# Substitutions in an antibody Fv against a GIY-YIG domain-containing protein from Deinococci

The target is a GIY-YIG domain-containing protein from Deinococci. All the structures here are computed models, and each outcome is a predicted shift in binding that nobody has measured.

Target sequence: MPLLARWRPLRTLPARRGREALPGVYELADEGKRLIYIGQSTRDAPNRIRQHLESSKCMKEHIRFWRYTYSRIPKAEEASEIEKYRYKHGDLPRFNRIKPTRRDGQSRYLERTTEQ

Starting antibody, heavy and light variable domains, each numbered sequentially: VH: QVQLLESGGKLVKPGGSLRLSCAASGFTFSNSHMIWIRQAPGKGLEWISYILSGTGYTIYADSLMGRFTISRDNAKNSLYLQMNSLRTEDTAVYYCARDGWERLNGGLLVLLADHWGQGTLVTVSS VL: DIVMTQSPLSLPVTPGEPASISCRSSQSFEDDDDVNLPEWYLQKPGQSPQLLIYLTSYRASGVPDRFSGSGSGTDFTLKISRVEAEDAGVYYCMQPSASSLTFGGGTKVEIK

Co-folded model of the target and the binder:
């Protein structure tokens, strides 16, 4: 799970399509290591993080750390991690609340029903 | 020692219902995703459902939509599969499996179906 | 929507000889955002399945180094460099996707 992974500084993002270019769930943090965004990629999670750094106007100014976990089911895992955050903090991560411009990705909510 | 033990398999008539259980021990159950997989006699493996740790978010195989419900009780270290409107083609051995995690070089975590139960036989017949 | 096709369906092998099992997916990781990297499982006679290989080529903990996985695109291979009697059973490839797990039909490895 991404919560078990260590925070890594942005300079450690791996090369595009390298060995770590895998599907997964990732988390972004600010300078104080406060979580500010939860996202997923079905292809290359480190590259999706790089895209935020290149295209996001507001969020990229705050991103300082990243972490990520491979996932066979990244969409479902993203939904689960967002729900855990909301349960603990009473709201979404800062940049999951904001409707992105065309440069940012969209919010990754899954609306599937949780069973018993 | 990680152990998973399914129970509840029996003979049921078509249209009937059955609830399977999977008892877990030897690991922190609440931290693991759990999976149901089945195997019809003489046939291959077929995935049924996935339930994530934490909030219990669920995913089902499309072919079973609406008939089966996966659930978990973390206080009892138990996984369940409620099966309704059973058909003869649901006859199978039903396995539970956990997603354990493995650490790769560089600290990457990977979730793997690394332990499976012994299975429980469900027979749907007139 | 993913279809996994395994070959051969049955593979008799003499102990000490190599074995090779092929798996072909109807969709590739490179061409489909939802498709993920394959895994391999072994079901020994009378036993539950066990994980052998994940992420195409990584051996699960406790799996001997005589097992290796490879492949790209839609074509994947499991090799056993020197088959032992305990390797008998049915081998399944599996391809995860964003919302499902799809198993191949299996390859029965028999010791001659």
């Amino acid at each position: 799970m991404p919560l078990l992974a260590r925070w890594r500084p942005l300079r450690t993002l791996p090369a595009r399509r390298g060995r770590e270019a895998l599907p997964g769930v990732y988390e972004l943090a600010d300078e104080g290591k406060r979580l500010i965004y939860i996202g997923q990629s079905t292809r290359d999670a480190p590259n999706r993080i790089r895209q935020h750094l290149e295209s996001s106007k507001c969020m990229k100014e705050h991103i300082r750390f990243w972490r990520y976990t491979y996932s066979r089911i990244p969409k479902a895992e993203e939904a689960s991690e967002i729900e855990k955050y909301r349960y603990k903090h009473g709201d979404l991560p800062r940049f999951n609340r904001i409707k992105p411009t065309r440069r940012d990705g969209q919010s990754r909510y899954l609306e599937r029903t949780t069973e018993q | 020692q990680v152990q998973l033990l399914e129970s509840g398999g029996k003979l049921v008539k078509p249209g009937g219902s059955l609830r399977l259980s999977c008892a877990a021990s030897g690991f922190t159950f609440s931290n693991s995703h759990m999976i149901w997989i089945r195997q019809a006699p003489g046939k291959g493996l077929e995935w049924i459902s996935y339930i994530l740790s934490g909030t219990g978010y669920t995913i089902y195989a499309d072919s079973l939509m609406g008939r089966f419900t996966i659930s978990r009780d973390n206080a009892k270290n138990s996984l369940y599969l409620q099966m309704n409107s059973l058909r003869t083609e649901d006859t199978a051995v039903y396995y539970c499996a956990r997603d354990g995690w493995e650490r790769l070089n560089g600290g990457l975590l990977v979730l793997l179906a690394d332990h499976w139960g012994q299975g429980t036989l469900v027979t749907v017949s007139s | 929507d993913i279809v996994m096709t395994q070959s051969p369906l049955s593979l008799p092998v003499t102990p000490g000889e190599p074995a090779s099992i092929s798996c072909r997916s109807s969709q590739s990781f490179e061409d489909d955002d939802d498709v993920n990297l394959p895994e391999w499982y072994l079901q020994k006679p009378g036993q539950s399945p066990q994980l052998l290989i994940y992420l195409t080529s990584y051996r699960a903990s406790g799996v001997p180094d005589r097992f290796s996985g490879s492949g790209s695109g839609t074509d994947f291979t499991l090799k056993i460099s020197r088959v032992e009697a305990e390797d008998a059973g049915v081998y399944y490839c599996m391809q995860p996707s964003a919302s499902s797990l799809t198993f191949g039909g299996g390859t029965k490895v028999e010791i001659k």

## Trial 1: light L55Y

The first substitution was L55Y in CDR-L2 of the light chain. It was predicted to be deleterious, so the starting design stayed the running best. Light L55 had packed against L22 and Y70 of the target, a greasy contact with an aliphatic and an aromatic side chain. The model gave no trustworthy placement for the tyrosine variant, so its new contacts can't be read. A plausible reason is size: tyrosine is bulkier than leucine and carries a polar hydroxyl into a mostly hydrophobic spot.

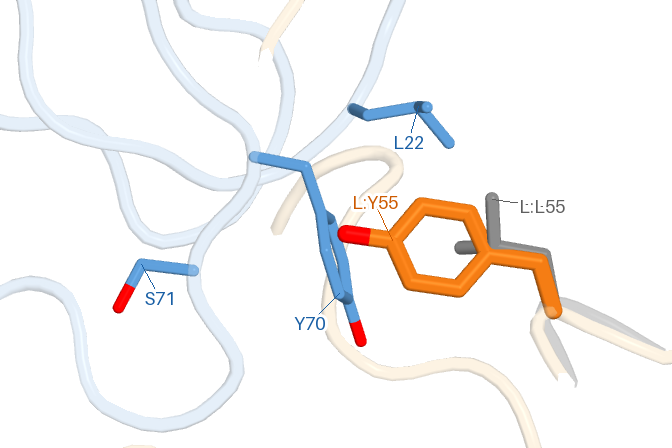
Light L55Y near target L22, Y70 and S71, with the old side chain gray, the new one orange and the target's residues blue. Throughout, dashed lines are the polar contacts of just the one model drawn; the description keeps to bonds found in a majority of the models.

## Trial 2: light D33N

Here light D33, in CDR-L1, became asparagine. The variant was more likely to bind, by the model, and became the running best. The aspartate had formed a salt bridge with target R43, and its backbone had hydrogen-bonded to T42. With N33, the salt bridge was gone and a backbone-to-backbone hydrogen bond with R43 took its place. In the heavy chain, W101 also came to pack against target M1. Losing a salt bridge would not normally be expected to help, and these contacts don't fully explain the gain.

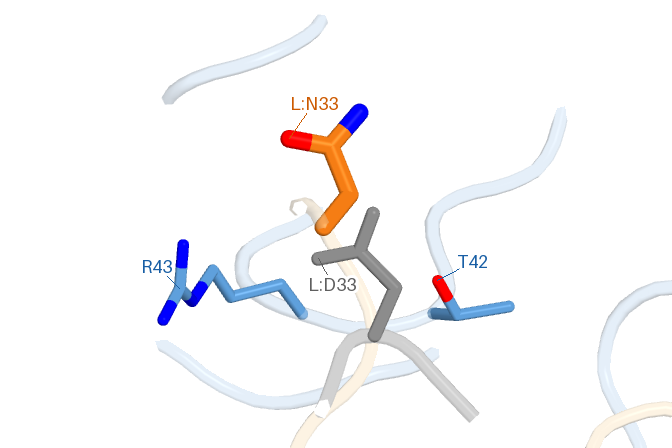
Light D33N near target T42 and R43.

## Trial 3: light D34E + light A60L

This trial joined D34E in CDR-L1 with A60L in CDR-L2, both in the light chain. Predicted affinity was higher than for the running best, and the pair was carried forward. D34 had hydrogen-bonded to target T42 through its side chain. E34 made that bond through its backbone instead, while its side chain lay against T42. Neither A60 nor L60 kept a steady contact with the target. Elsewhere, heavy L111 lost a backbone hydrogen bond to R72, and light E39 lost its packing on the same arginine. Glutamate keeps the negative charge and is longer, which may have helped it cover T42, but the two substitutions were never separated.

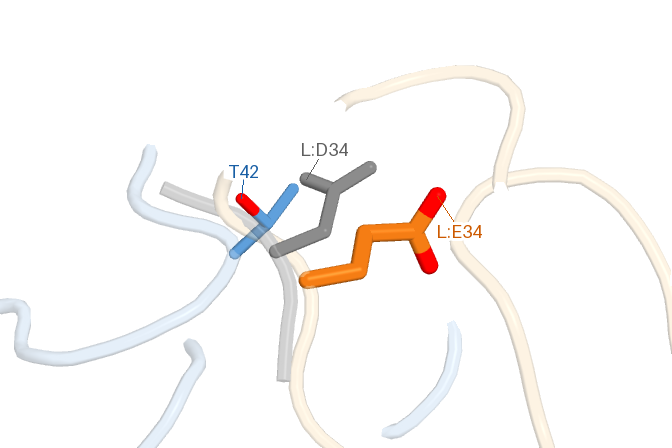
Light D34E near target T42.

## Trial 4: heavy G107H

A single substitution in CDR-H3 replaced heavy G107 with histidine. The variant was predicted to bind much more weakly, and the running best was unchanged. G107 had no steady contact with the target, so no interaction was given up there. The modelled complex was too uncertain to show what the histidine did. Glycine has no side chain, so histidine needed space that this design may not have offered, though the contacts can't confirm it.

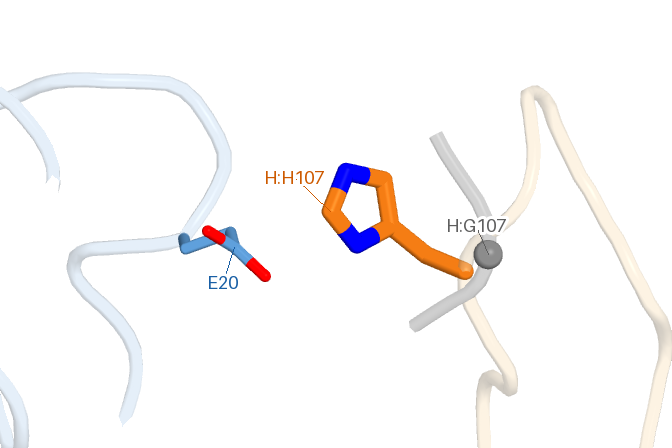
Heavy G107H near target E20, with the variant laid onto the earlier design's pose.

## Trial 5: heavy S53I + heavy L109I + light Y58R

Three substitutions came together: S53I in CDR-H2, L109I in CDR-H3 and Y58R in CDR-L2. By the model, the combination was far less likely to bind, and it was set aside. All three original residues had only slight contacts: heavy S53 with target S80, heavy L109 with P2, T69 and Y70, and light Y58 with R19. No reliable pose came out for the variant. Y58R would have put one positive charge near another, at R19, which may have contributed, but the loss can't be assigned to any one change.

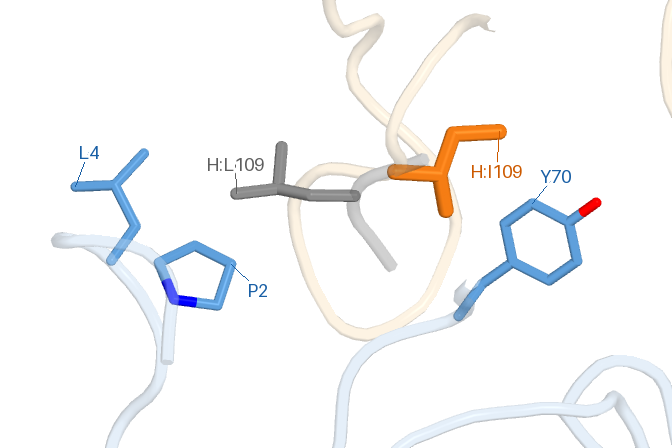
Heavy L109I near target P2, L4 and Y70, with the variant laid onto the earlier design's pose.

## Trial 6: light N33A + light E34R + light L37Q

All three substitutions fell in CDR-L1. Together they were predicted to be deleterious, and the running best stood. N33 had only grazed T42 and R43, and A33 kept no steady contact. E34 had packed on T42 and hydrogen-bonded to it through its backbone, whereas R34 made only slight contact with T42 and R43. L37 had packed on target P23, and Q37 lost that contact. Heavy T55 also lost a hydrogen bond to S80, and light V35 its packing on R43. The likeliest chemical cost is polar glutamine replacing greasy leucine beside a proline, though an arginine facing R43 may also have hurt.

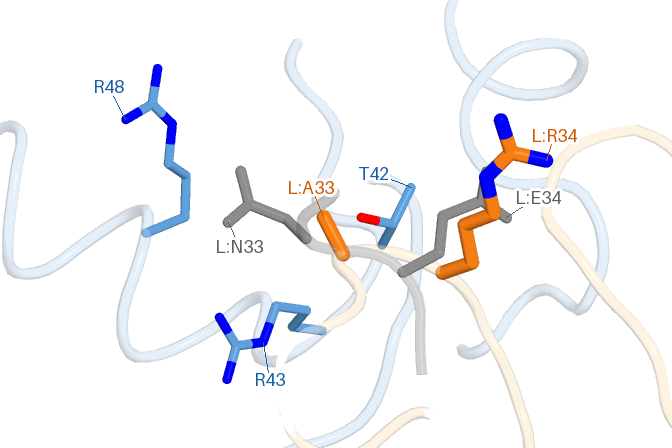
Light E34R and N33A near target T42, R43 and R48.

## Trial 7: heavy G107H + light N33D

This trial paired histidine at heavy 107 with a return to aspartate at light 33. Predicted affinity was much lower, so neither was kept. G107 had made no steady contact, and N33 had only brushed T42 and R43. The variant's pose could not be trusted, leaving no new contacts to interpret. The result resembled that of G107H alone, so the histidine may account for much of it, but the contacts don't show how.

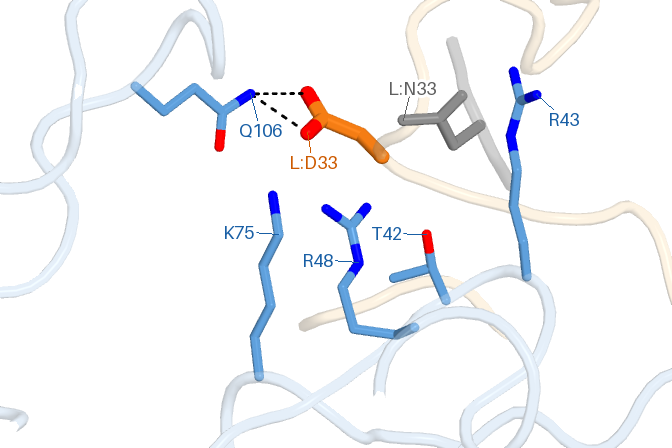
Light N33D near target T42, R43, R48, K75 and Q106.

## Trial 8: heavy Y57N + heavy V110T + light L55F

The substitutions were Y57N in CDR-H2, V110T in CDR-H3 and L55F in CDR-L2. The model predicted far weaker binding, and the running best was retained. Heavy Y57 had packed across A76, A79 and S80, heavy V110 against Y70, and light L55 against L22 and Y70. The model did not settle on a dependable arrangement for the variant. Two of the changes put smaller or more polar side chains where hydrophobic surface had been buried, a likely cost, though the three effects can't be told apart.

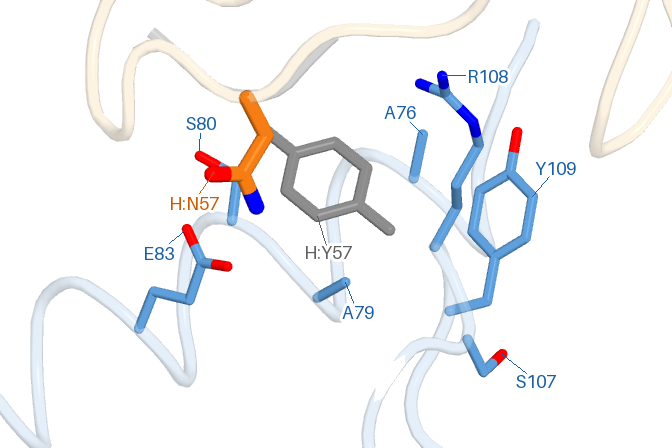
Heavy Y57N near target A76, A79, S80, E83, S107, R108 and Y109, with the variant laid onto the earlier design's pose.

## Trial 9: heavy W101Y + heavy G107H + light S99D

W101Y and G107H, both in CDR-H3, were combined with S99D in CDR-L3. This set was predicted to be beneficial and became the running best. Heavy W101 had barely met target P2, while Y101 packed on L4. Heavy H107 now had a readable position, packing on and hydrogen-bonding to R8 and E20. Light S99 had made no steady contact, but D99 packed on I73 and K75, and its side chain hydrogen-bonded to the backbone of K75 and A76. Heavy L108, L109 and L111 gained packing on E20, A5 and T69 respectively, while light A98 lost its packing on K75. An acidic residue beside K75 is a sensible charge match. Still, the trial doesn't show which substitution mattered most, only that histidine at 107 was modelled favorably in this company.

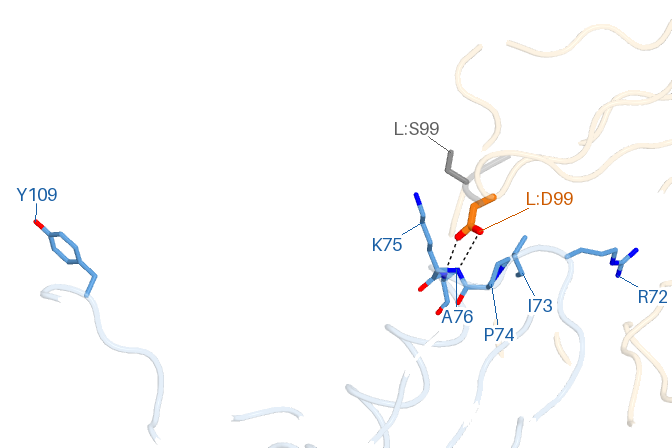
Light S99D near target R72, I73, P74, K75, A76 and Y109.

## Trial 10: heavy T55V + heavy N105S + light N33D

This trial changed T55 in CDR-H2, N105 in CDR-H3 and N33 in CDR-L1. The variant was less likely to bind, by the model, and was not carried forward. Heavy T55 had hydrogen-bonded to E83 and packed on E83 and K84; V55 kept only the packing on E83. Heavy N105 had lightly touched R19 and E20, and S105 had no steady contact. At light 33, the backbone hydrogen bond to T42 survived. Heavy Y57 lost packing on E83, H107 its hydrogen bond to E20, and L109 its packing on A5. Valine's side chain can't hydrogen-bond to a glutamate, which probably accounts for part of the drop.

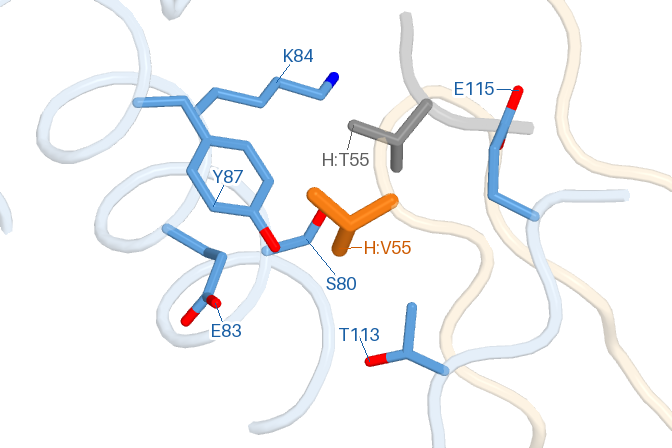
Heavy T55V near target S80, E83, K84, Y87, T113 and E115.

## Trial 11: light N33D

Light N33D was now tried alone on the running best. It was predicted to be neutral, and N33 was kept. Asparagine and aspartate both held a backbone hydrogen bond to target T42. Because that bond doesn't depend on the side chain, the swap may have had little to disturb.

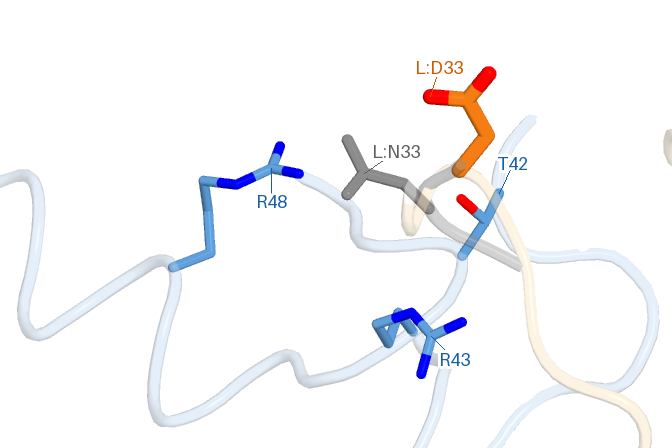
Light N33D near target T42, R43 and R48.

## Trial 12: heavy D99E + heavy N105S

Both substitutions were in CDR-H3. Predicted affinity was lower, and the running best did not change. E99 preserved the salt bridge that D99 had made with R72, while S105 lost the slight contacts of N105 with R19 and E20. Heavy H33 lost its packing on E77, Y101 its packing on L4, and H107 its hydrogen bond to E20; light A98 regained packing on K75. Glutamate is longer than aspartate, so holding the same arginine may have shifted the surroundings, but N105S could equally be involved.

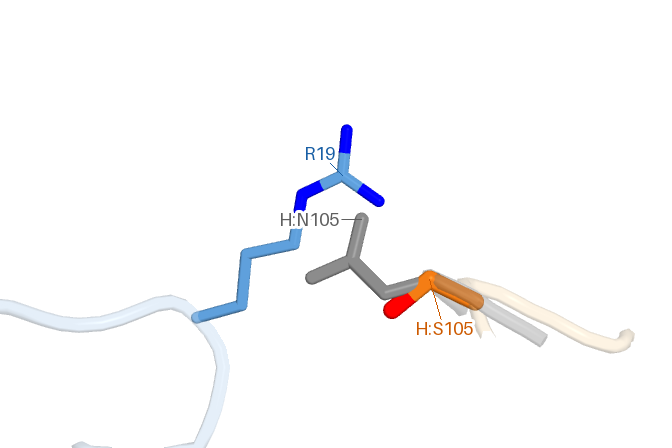
Heavy N105S near target R19, with the old binder laid onto the new pose.

## Trial 13: heavy L111A + light L37V

This pair trimmed a leucine in CDR-H3 and another in CDR-L1. It was predicted to bind much more weakly and was dropped. Heavy L111 had packed on T69, and light L37 on P23. The variant's pose was too doubtful to read. Both new side chains are smaller, so lost hydrophobic contact is a reasonable explanation, without saying which position cost more.

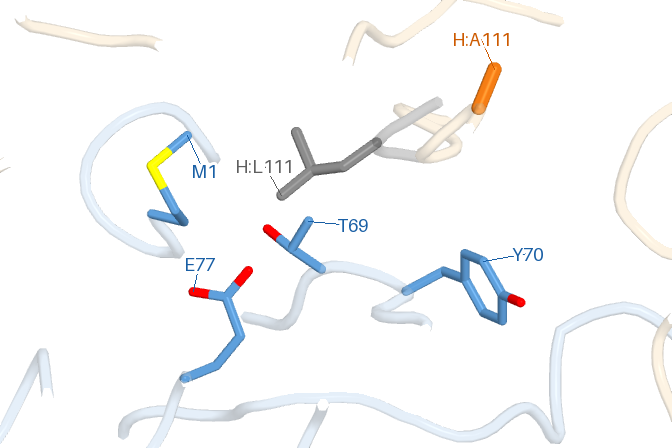
Heavy L111A near target M1, T69, Y70 and E77, with the variant laid onto the earlier design's pose.

## Trial 14: heavy L112I

Heavy L112, also in CDR-H3, became isoleucine. The model put this variant far below the running best, which stayed in place. L112 had only skimmed target R72, and no credible pose showed what I112 did. The two residues are similar in size and greasiness, so the contacts don't explain such a large predicted loss.

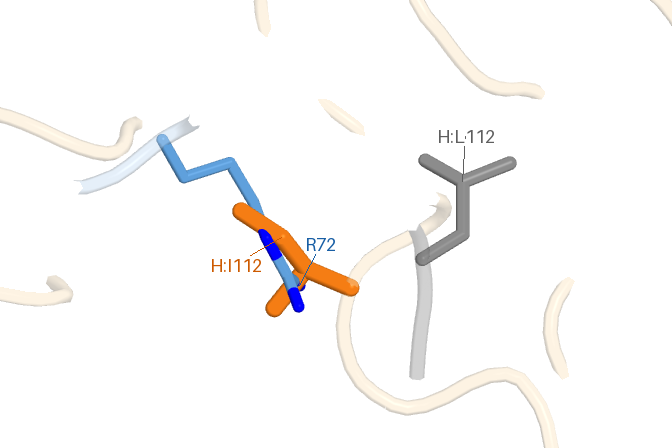
Heavy L112I near target R72, with the variant laid onto the earlier design's pose.

## The final design

The overall best was the design from trial 9, carrying light D33N, D34E, A60L and S99D with heavy W101Y and G107H. It was predicted to bind far more tightly than the starting design, and its modelled interface is moderately confident.

Final antibody, heavy and light variable domains: VH: QVQLLESGGKLVKPGGSLRLSCAASGFTFSNSHMIWIRQAPGKGLEWISYILSGTGYTIYADSLMGRFTISRDNAKNSLYLQMNSLRTEDTAVYYCARDGYERLNGHLLVLLADHWGQGTLVTVSS VL: DIVMTQSPLSLPVTPGEPASISCRSSQSFEDDNEVNLPEWYLQKPGQSPQLLIYLTSYRLSGVPDRFSGSGSGTDFTLKISRVEAEDAGVYYCMQPSADSLTFGGGTKVEIK

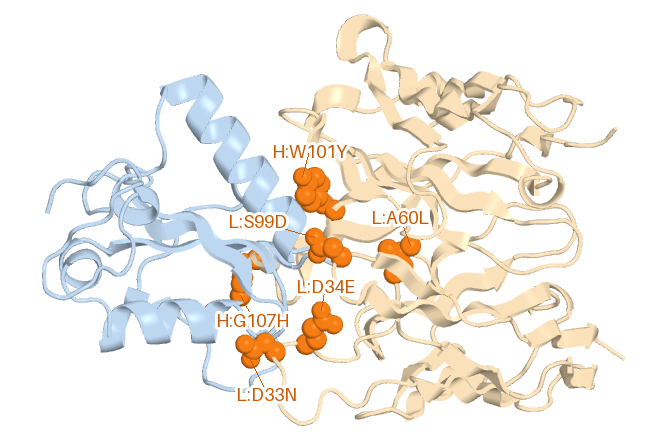
The whole final complex, target pale blue and binder pale orange, with the side chains that differ from the start as orange spheres.

## What this target wants from a binder

The predictions favor a greasy core ringed by matched charges. On the light chain, L55 against L22 and Y70 is best left as leucine: tyrosine alone was predicted to hurt, and phenylalanine did poorly in company. L37, beside P23, also seems to want leucine, since glutamine and valine both appeared in losing combinations. On the heavy chain, Y57, V110 and L111 supply hydrophobic packing, and shrinking them or making them more polar looks risky, though none was tested alone. L112 should stay as it is, for reasons the contacts don't reveal.

Around that core, the target's basic residues favor acidic partners. Heavy D99 and light E39 pair with R72, and light D99 sits well by K75. Keeping the charge at heavy 99 may not be enough, because glutamate came with a predicted loss, alongside N105S. Heavy T55 appears to suit E83 through its hydrogen bond, and N105 is safer kept, although serine there was never tried by itself. Light 33 accepts asparagine or aspartate in the final setting, while arginine at light 34, near R43, is best avoided.

Heavy 107 carries the broadest lesson: histidine was predicted to be harmful in two trials, yet belonged to the best design once W101Y and S99D came with it. A substitution's predicted value here depends on its neighbors.